Researcher: The surface our nanobody covers is a patch of loops, helix and strand on a glutaredoxin from unclassified Candidatus Methanoperedenaceae.

The target is: MVSVKLYSAQSCPFCAMARNFFKGAGVEFEDIDMSKDPDAAEEMVRKSGKMLIPQIEIGDTIIVGFDEEAIKRELGIDV

The starting binder is: QVQLVETGGGLVQAGGSLRLSCAASGNIASIDIMGWYRQAPGKQRELVAAITSSGKTRYADSVQGRFTISRDNAKNAVYLQMNSLTPEDTAVYFCNAFVRVDPNIQAMAMYWGQGTQVTVSS

Structure prediction before any mutation:
């Protein structure tokens, strides 16, 4: 099973969309809430070079923003 | 880029009220989401309230019915009216904003103010 990490914040609407997509697709994921853990933002930027949320890490691939089609391709699903 | 400045914090007795204000400045046309988070000593930062540019609101359960968030889109300002305060509300309150910087990407830039202290004495 490939690892999925979501870099998010509580009041971000695109982050909520990503959470709903993963829950609806039955995909397990680690929700890294940067509003609660500011150090997570440094890790996200170190990996992607972008200070934007959400970001979705699937294995070694990072998708900046909620891009349902890119997520489906990386996960190999058609939800 | 975007700077957020909070005002209105201070010391108040339990049962009292405070009104927090936050103004955004910088190179922005509009701000999609504005809000307030708070951090009490030894605790994680938590959402207090958020409001969209269309006026849709969200509140933490612990403040529902006591706090009211509002915004002035023309001024890029957000306000938090805090009533029926208790010592449990003591925290640094942070203004927060989300700005969509690229219309082709479903992502937002996130900004924080420096915080304003609210202390509720028993």

Modeller: Every structure and outcome here comes from computation, with no measurement behind it. Numbering is sequential along each chain and follows no antibody scheme. Mutations go into the working design, meaning the best so far.

Researcher: What does I33D in CDR1 do, with Q106K, A107T and A109D in CDR3?

Modeller: That design ranks worse than the start. CDR3 gains contact with target Met17, Val64 and Gly65, but framework Leu47 loses its backbone hydrogen bond to target Gln10. No single mutation can take the blame.

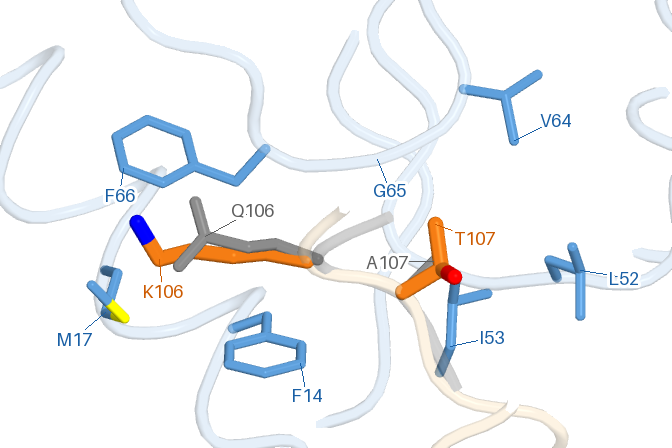
Q106K and A107T near target Met17, Leu52 and Phe66, with old side chains gray, new ones orange and target residues blue. Throughout, dashed lines are the polar contacts of just the one model drawn; the text follows the consensus of the predictions, so the two can differ.

Researcher: And R58Q in CDR2, with F98V, R100K and Q106K in CDR3?

Modeller: The predicted effect is negative. Binder Phe98 rests against target Ala9, Ser11, Cys12 and Ile53, whereas the smaller valine only grazes Ser11. Binder Arg58's hydrogen bond to the target's Gln10 backbone also disappears.

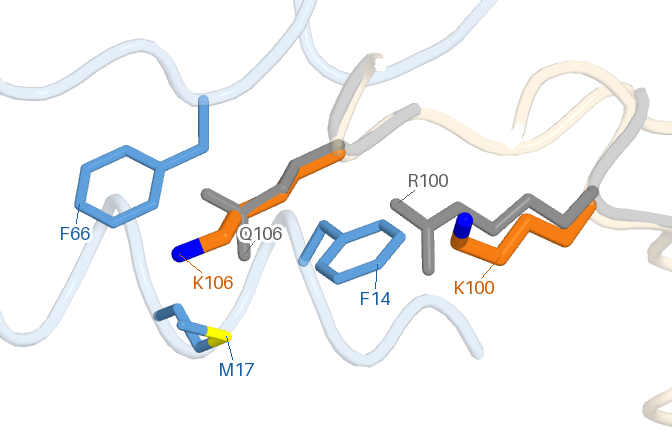
Q106K and R100K beside target Phe14, Met17 and Phe66.

Researcher: What about I105P, M108L and A109Q, all in CDR3?

Modeller: They come out behind in the prediction. Binder Leu108 keeps methionine's contacts and Gln109 settles against target Leu52, while Pro105 gives up a faint touch on target Val64 and Gly65. These contacts don't clearly explain the decline.

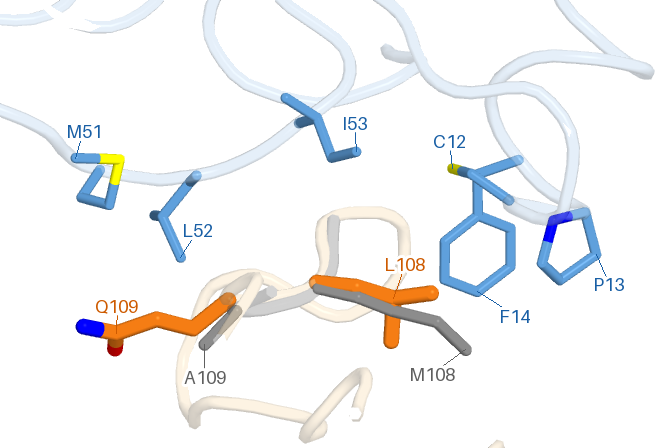
M108L and A109Q near target Pro13, Phe14 and Leu52.

Researcher: And A109R alone?

Modeller: It ranks about the same, so the start remains the working design. Like alanine, arginine only brushes target Met51 and Leu52.

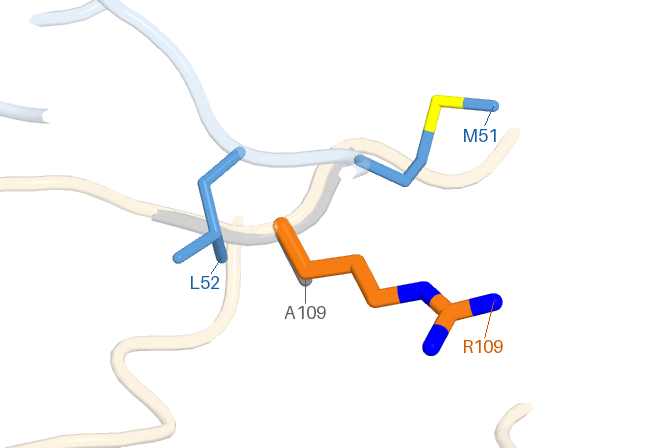
A109R beside target Met51 and Leu52.

Researcher: How do I33T, F98R and A109G fare with A50Q in CDR2?

Modeller: The combination is inferior by the score. Binder Thr33 loses target Pro13. Binder Arg98 trades nonpolar packing for hydrogen bonds to the backbone of target Gln10 and Ser11, while framework Tyr37 and Leu47 lose their bonds to that loop. Arginine may be displacing them.

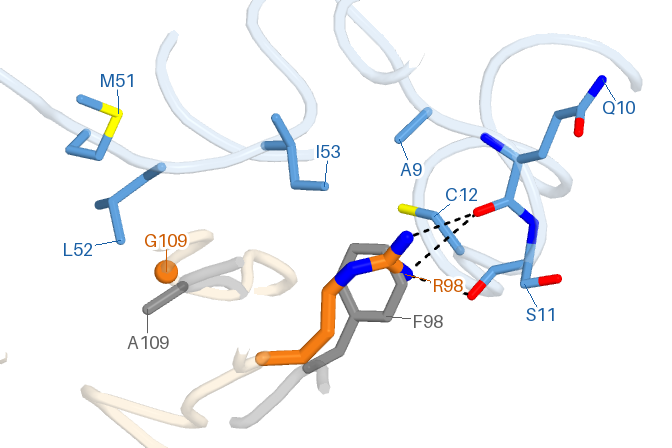
F98R and A109G near target Gln10, Ser11 and Leu52.

Researcher: What does Q106K do by itself?

Modeller: The predicted effect is neutral, and it isn't kept. Lysine still lies against target Phe14 and Phe66, and the hydrogen bond with Phe66 joins two backbones, so it needs no particular side chain.

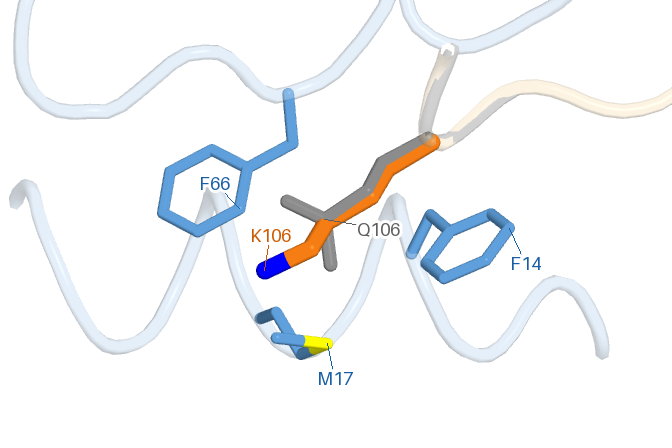
Q106K beside target Phe14, Met17 and Phe66.

Researcher: And R58D, Q106N and M108Y?

Modeller: This comes out ahead in the prediction and becomes the working design. Binder Tyr108 covers target Cys12 as well as Pro13 and Phe14, a nonpolar patch that plausibly suits a ring. Binder Asn106 and Arg45 add hydrogen bonds to the target backbone at Phe66 and Ser35, respectively. Binder Asp58 loses the bond to target Gln10, and binder Ala107 loosens from target Leu52. Credit belongs to the set.

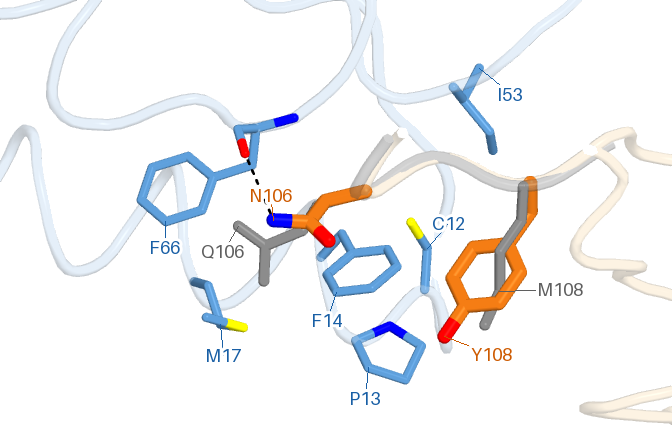
M108Y and Q106N near target Cys12, Pro13, Phe14 and Phe66.

Researcher: What happens with Y108I?

Modeller: It ranks far worse. Isoleucine loses target Pro13, and binder Tyr37, Leu47 and Phe98 shed contacts too. A compact, branched side chain may seat the whole binder less well than a broad ring.

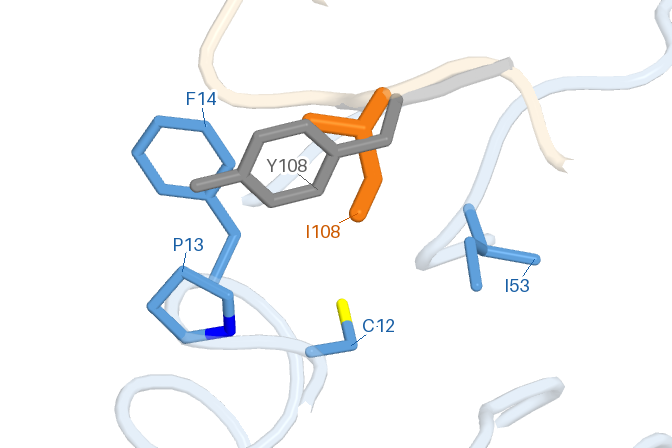
Y108I beside target Cys12, Pro13 and Phe14.

Researcher: How about F98Y, N106Y, A107Q and Y108M?

Modeller: Together they are expected to hurt. Binder Tyr98 gains a hydrogen bond to the target's Gln10 backbone, but both it and binder Met108 lose target Cys12. The side-chain hydrogen bond to target Phe66 goes too.

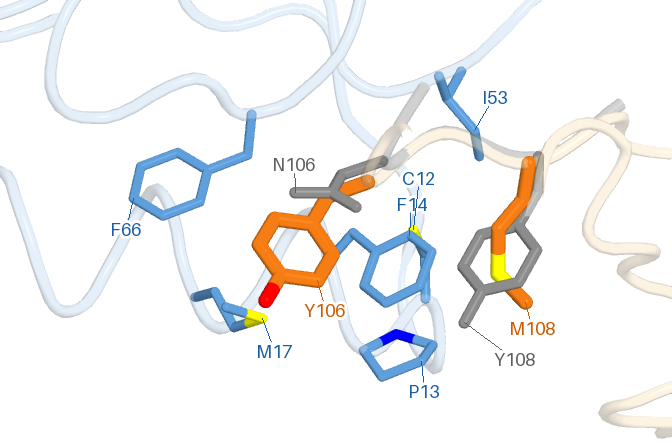
Y108M and N106Y near target Cys12, Phe14 and Phe66.

Researcher: And F98W, R100S and I105E?

Modeller: They come out far behind in the prediction. Bulky binder Trp98 keeps target Ala9 and Ile53 but loses Ser11 and Cys12. Binder Ser100 no longer reaches target Phe14, as the long arginine does. Either loss could contribute.

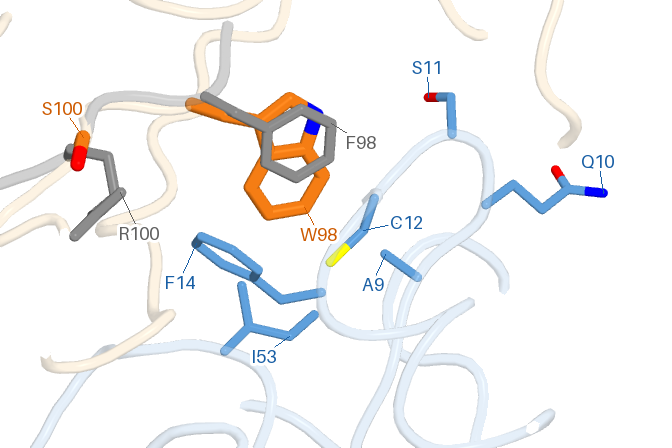
F98W and R100S near target Ser11, Cys12 and Phe14.

Researcher: What does Y108R do?

Modeller: Its predicted effect is negative. Arginine retains target Phe14 and the backbone bond with Ile53, but loses Cys12 and Pro13. A flexible, charged chain seems a poor match for that patch.

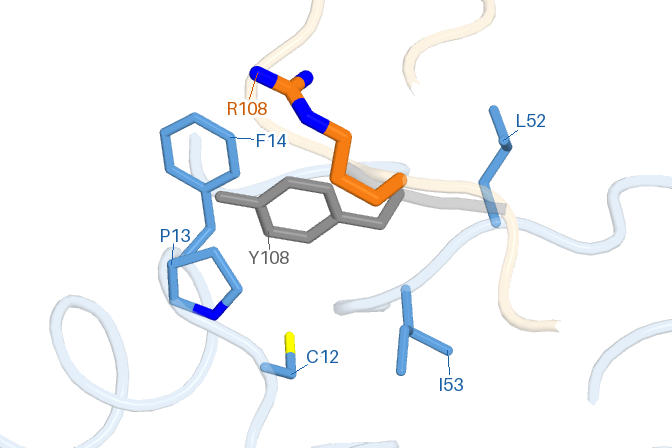
Y108R beside target Cys12, Pro13, Phe14 and Ile53.

Researcher: And F98I, R100H, Y108A and M110F, all in CDR3?

Modeller: That design is far inferior by the score. Binder Ala108 loses target Cys12 and Pro13, binder Ile98 holds only target Ser11, and binder Phe110 exchanges target Met34 for Ala9. Thinner packing is the likely cost.

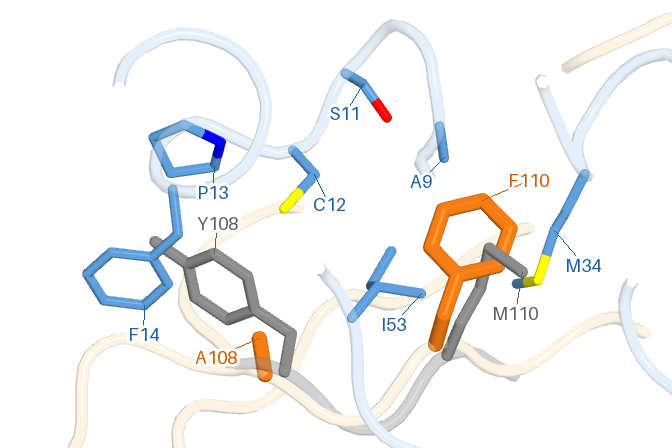
Y108A and M110F near target Ala9, Pro13, Phe14 and Met34.

Researcher: What about N106Y alone?

Modeller: It comes out level, so binder Asn106 stays. Tyrosine keeps target Phe14 and Phe66 along with the backbone pairing, which suggests asparagine's extra hydrogen bond is dispensable.

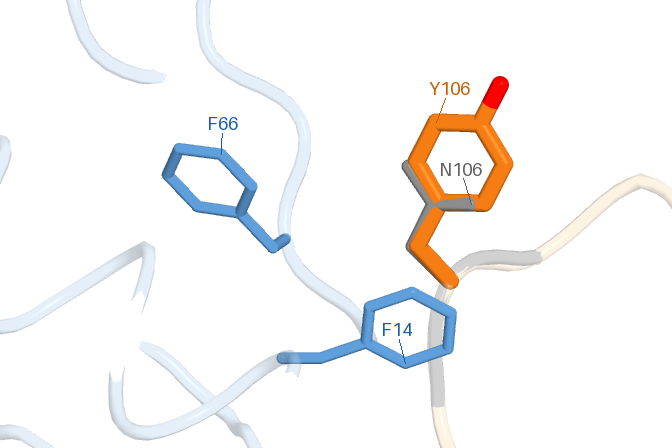
N106Y beside target Phe14 and Phe66.

Researcher: And F98V, N106Y, A107Y and M110W together?

Modeller: The predicted effect is strongly negative. The binder has no reliable placement, so contacts can't explain it. Since N106Y alone is neutral, suspicion falls on the other mutations or the combination.

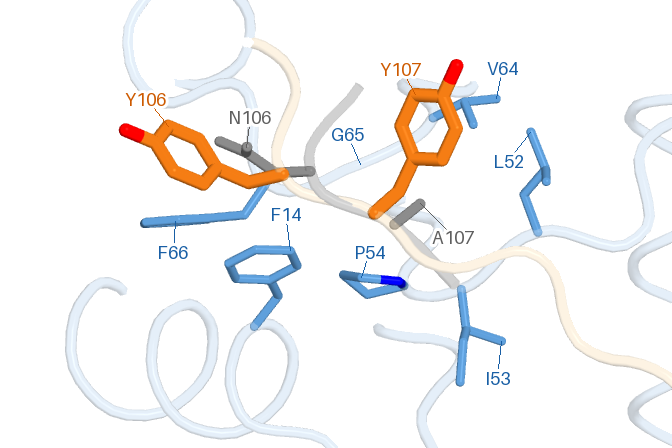
N106Y and A107Y with target Phe14, Leu52 and Phe66.

Researcher: How does F98L fare?

Modeller: It ranks better and joins the working design. Leucine keeps target Ser11 and Cys12 while releasing Ala9 and Ile53. Target Ser11 loses contact with binder Leu47, but gains packing from binder Tyr37 and a hydrogen bond from binder Asn96. Leucine's shape may let those neighbours close in.

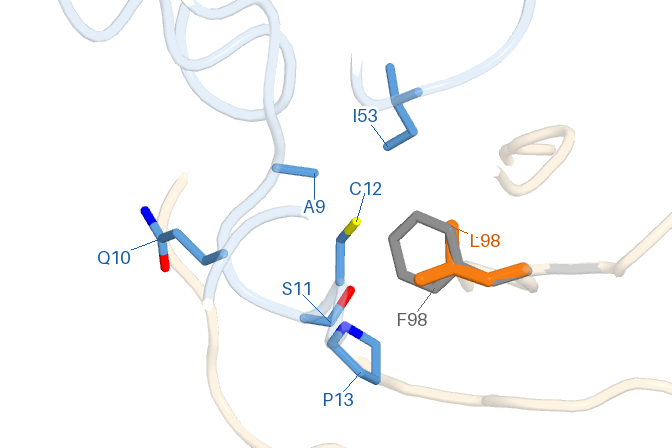
F98L beside target Ala9, Ser11, Cys12 and Ile53.

Researcher: What about A29S and I33V in CDR1, S54G in CDR2, and A109R?

Modeller: The set is expected to help, and all four are carried forward. Binder Val33 still meets target Pro13, and binder Ile105 now rests on target Val64. Binder Ser29 and Gly54 make no lasting contact and Arg109 remains peripheral, so the source of the gain is unclear.

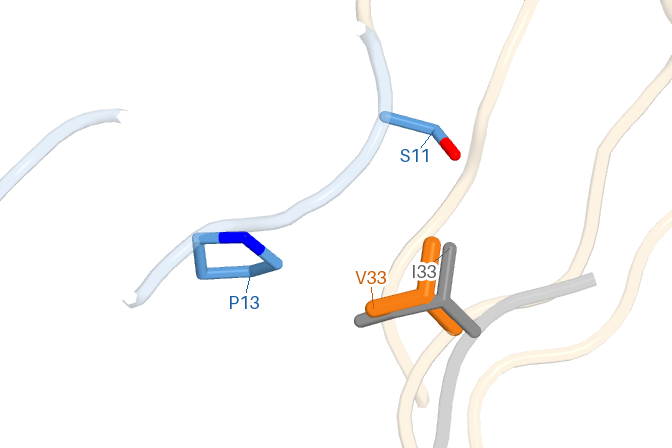
I33V beside target Ser11 and Pro13.

Researcher: And L98W, I105V, A107Y and Y108D?

Modeller: This design ranks far worse, with no trustworthy pose to inspect. Aspartate would bring charge to target Cys12, Pro13 and Phe14, and the new rings might crowd the interface, but both ideas are inference.

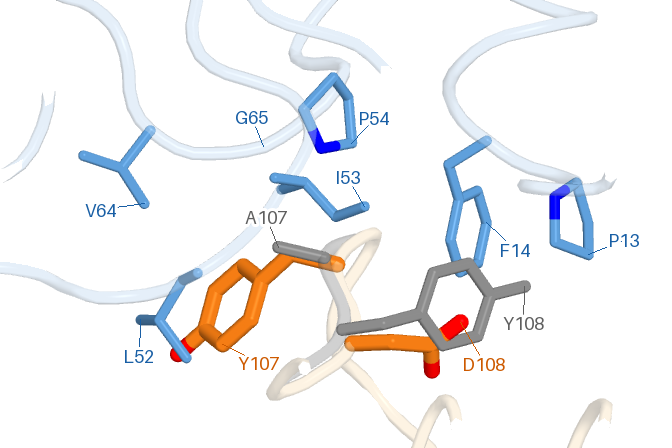
Y108D and A107Y with target Pro13, Phe14 and Leu52.

Researcher: Which design is best overall?

Modeller: The one carrying A29S, I33V, S54G, R58D, F98L, Q106N, M108Y and A109R. It ranks far better than the start, with a confidently predicted interface.

Its sequence is: QVQLVETGGGLVQAGGSLRLSCAASGNISSIDVMGWYRQAPGKQRELVAAITSGGKTDYADSVQGRFTISRDNAKNAVYLQMNSLTPEDTAVYFCNALVRVDPNINAYRMYWGQGTQVTVSS

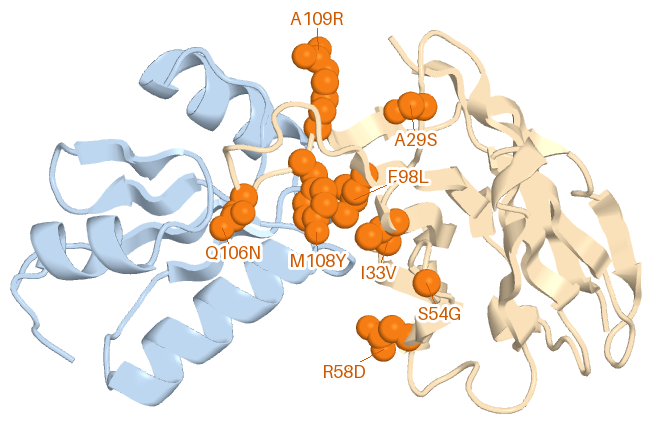
The whole final complex, with the target pale blue, the binder pale orange and side chains that differ from the start as orange spheres.

Researcher: So what does this target want from a binder?

Modeller: The predictions favor tyrosine at binder position 108, spanning target Cys12, Pro13 and Phe14, and leucine at 98, against target Cys12. Single mutations support both choices. Binder positions 106 and 108 pair backbone to backbone with target Phe66 and Ile53, respectively, and 106 tolerates varied side chains.

Around them, the best design has binder Tyr37, Leu47 and Asn96 hydrogen bonding to the target's Gln10 and Ser11 loop. Binder Val33, Arg100 and Met110 lie against target Pro13, Phe14 and Ile53, respectively.

The predictions argue against isoleucine or arginine at binder 108. Designs with alanine or aspartate there, valine, tryptophan or arginine at 98, or tyrosine at 107 also fall behind, though those mutations appear only alongside others.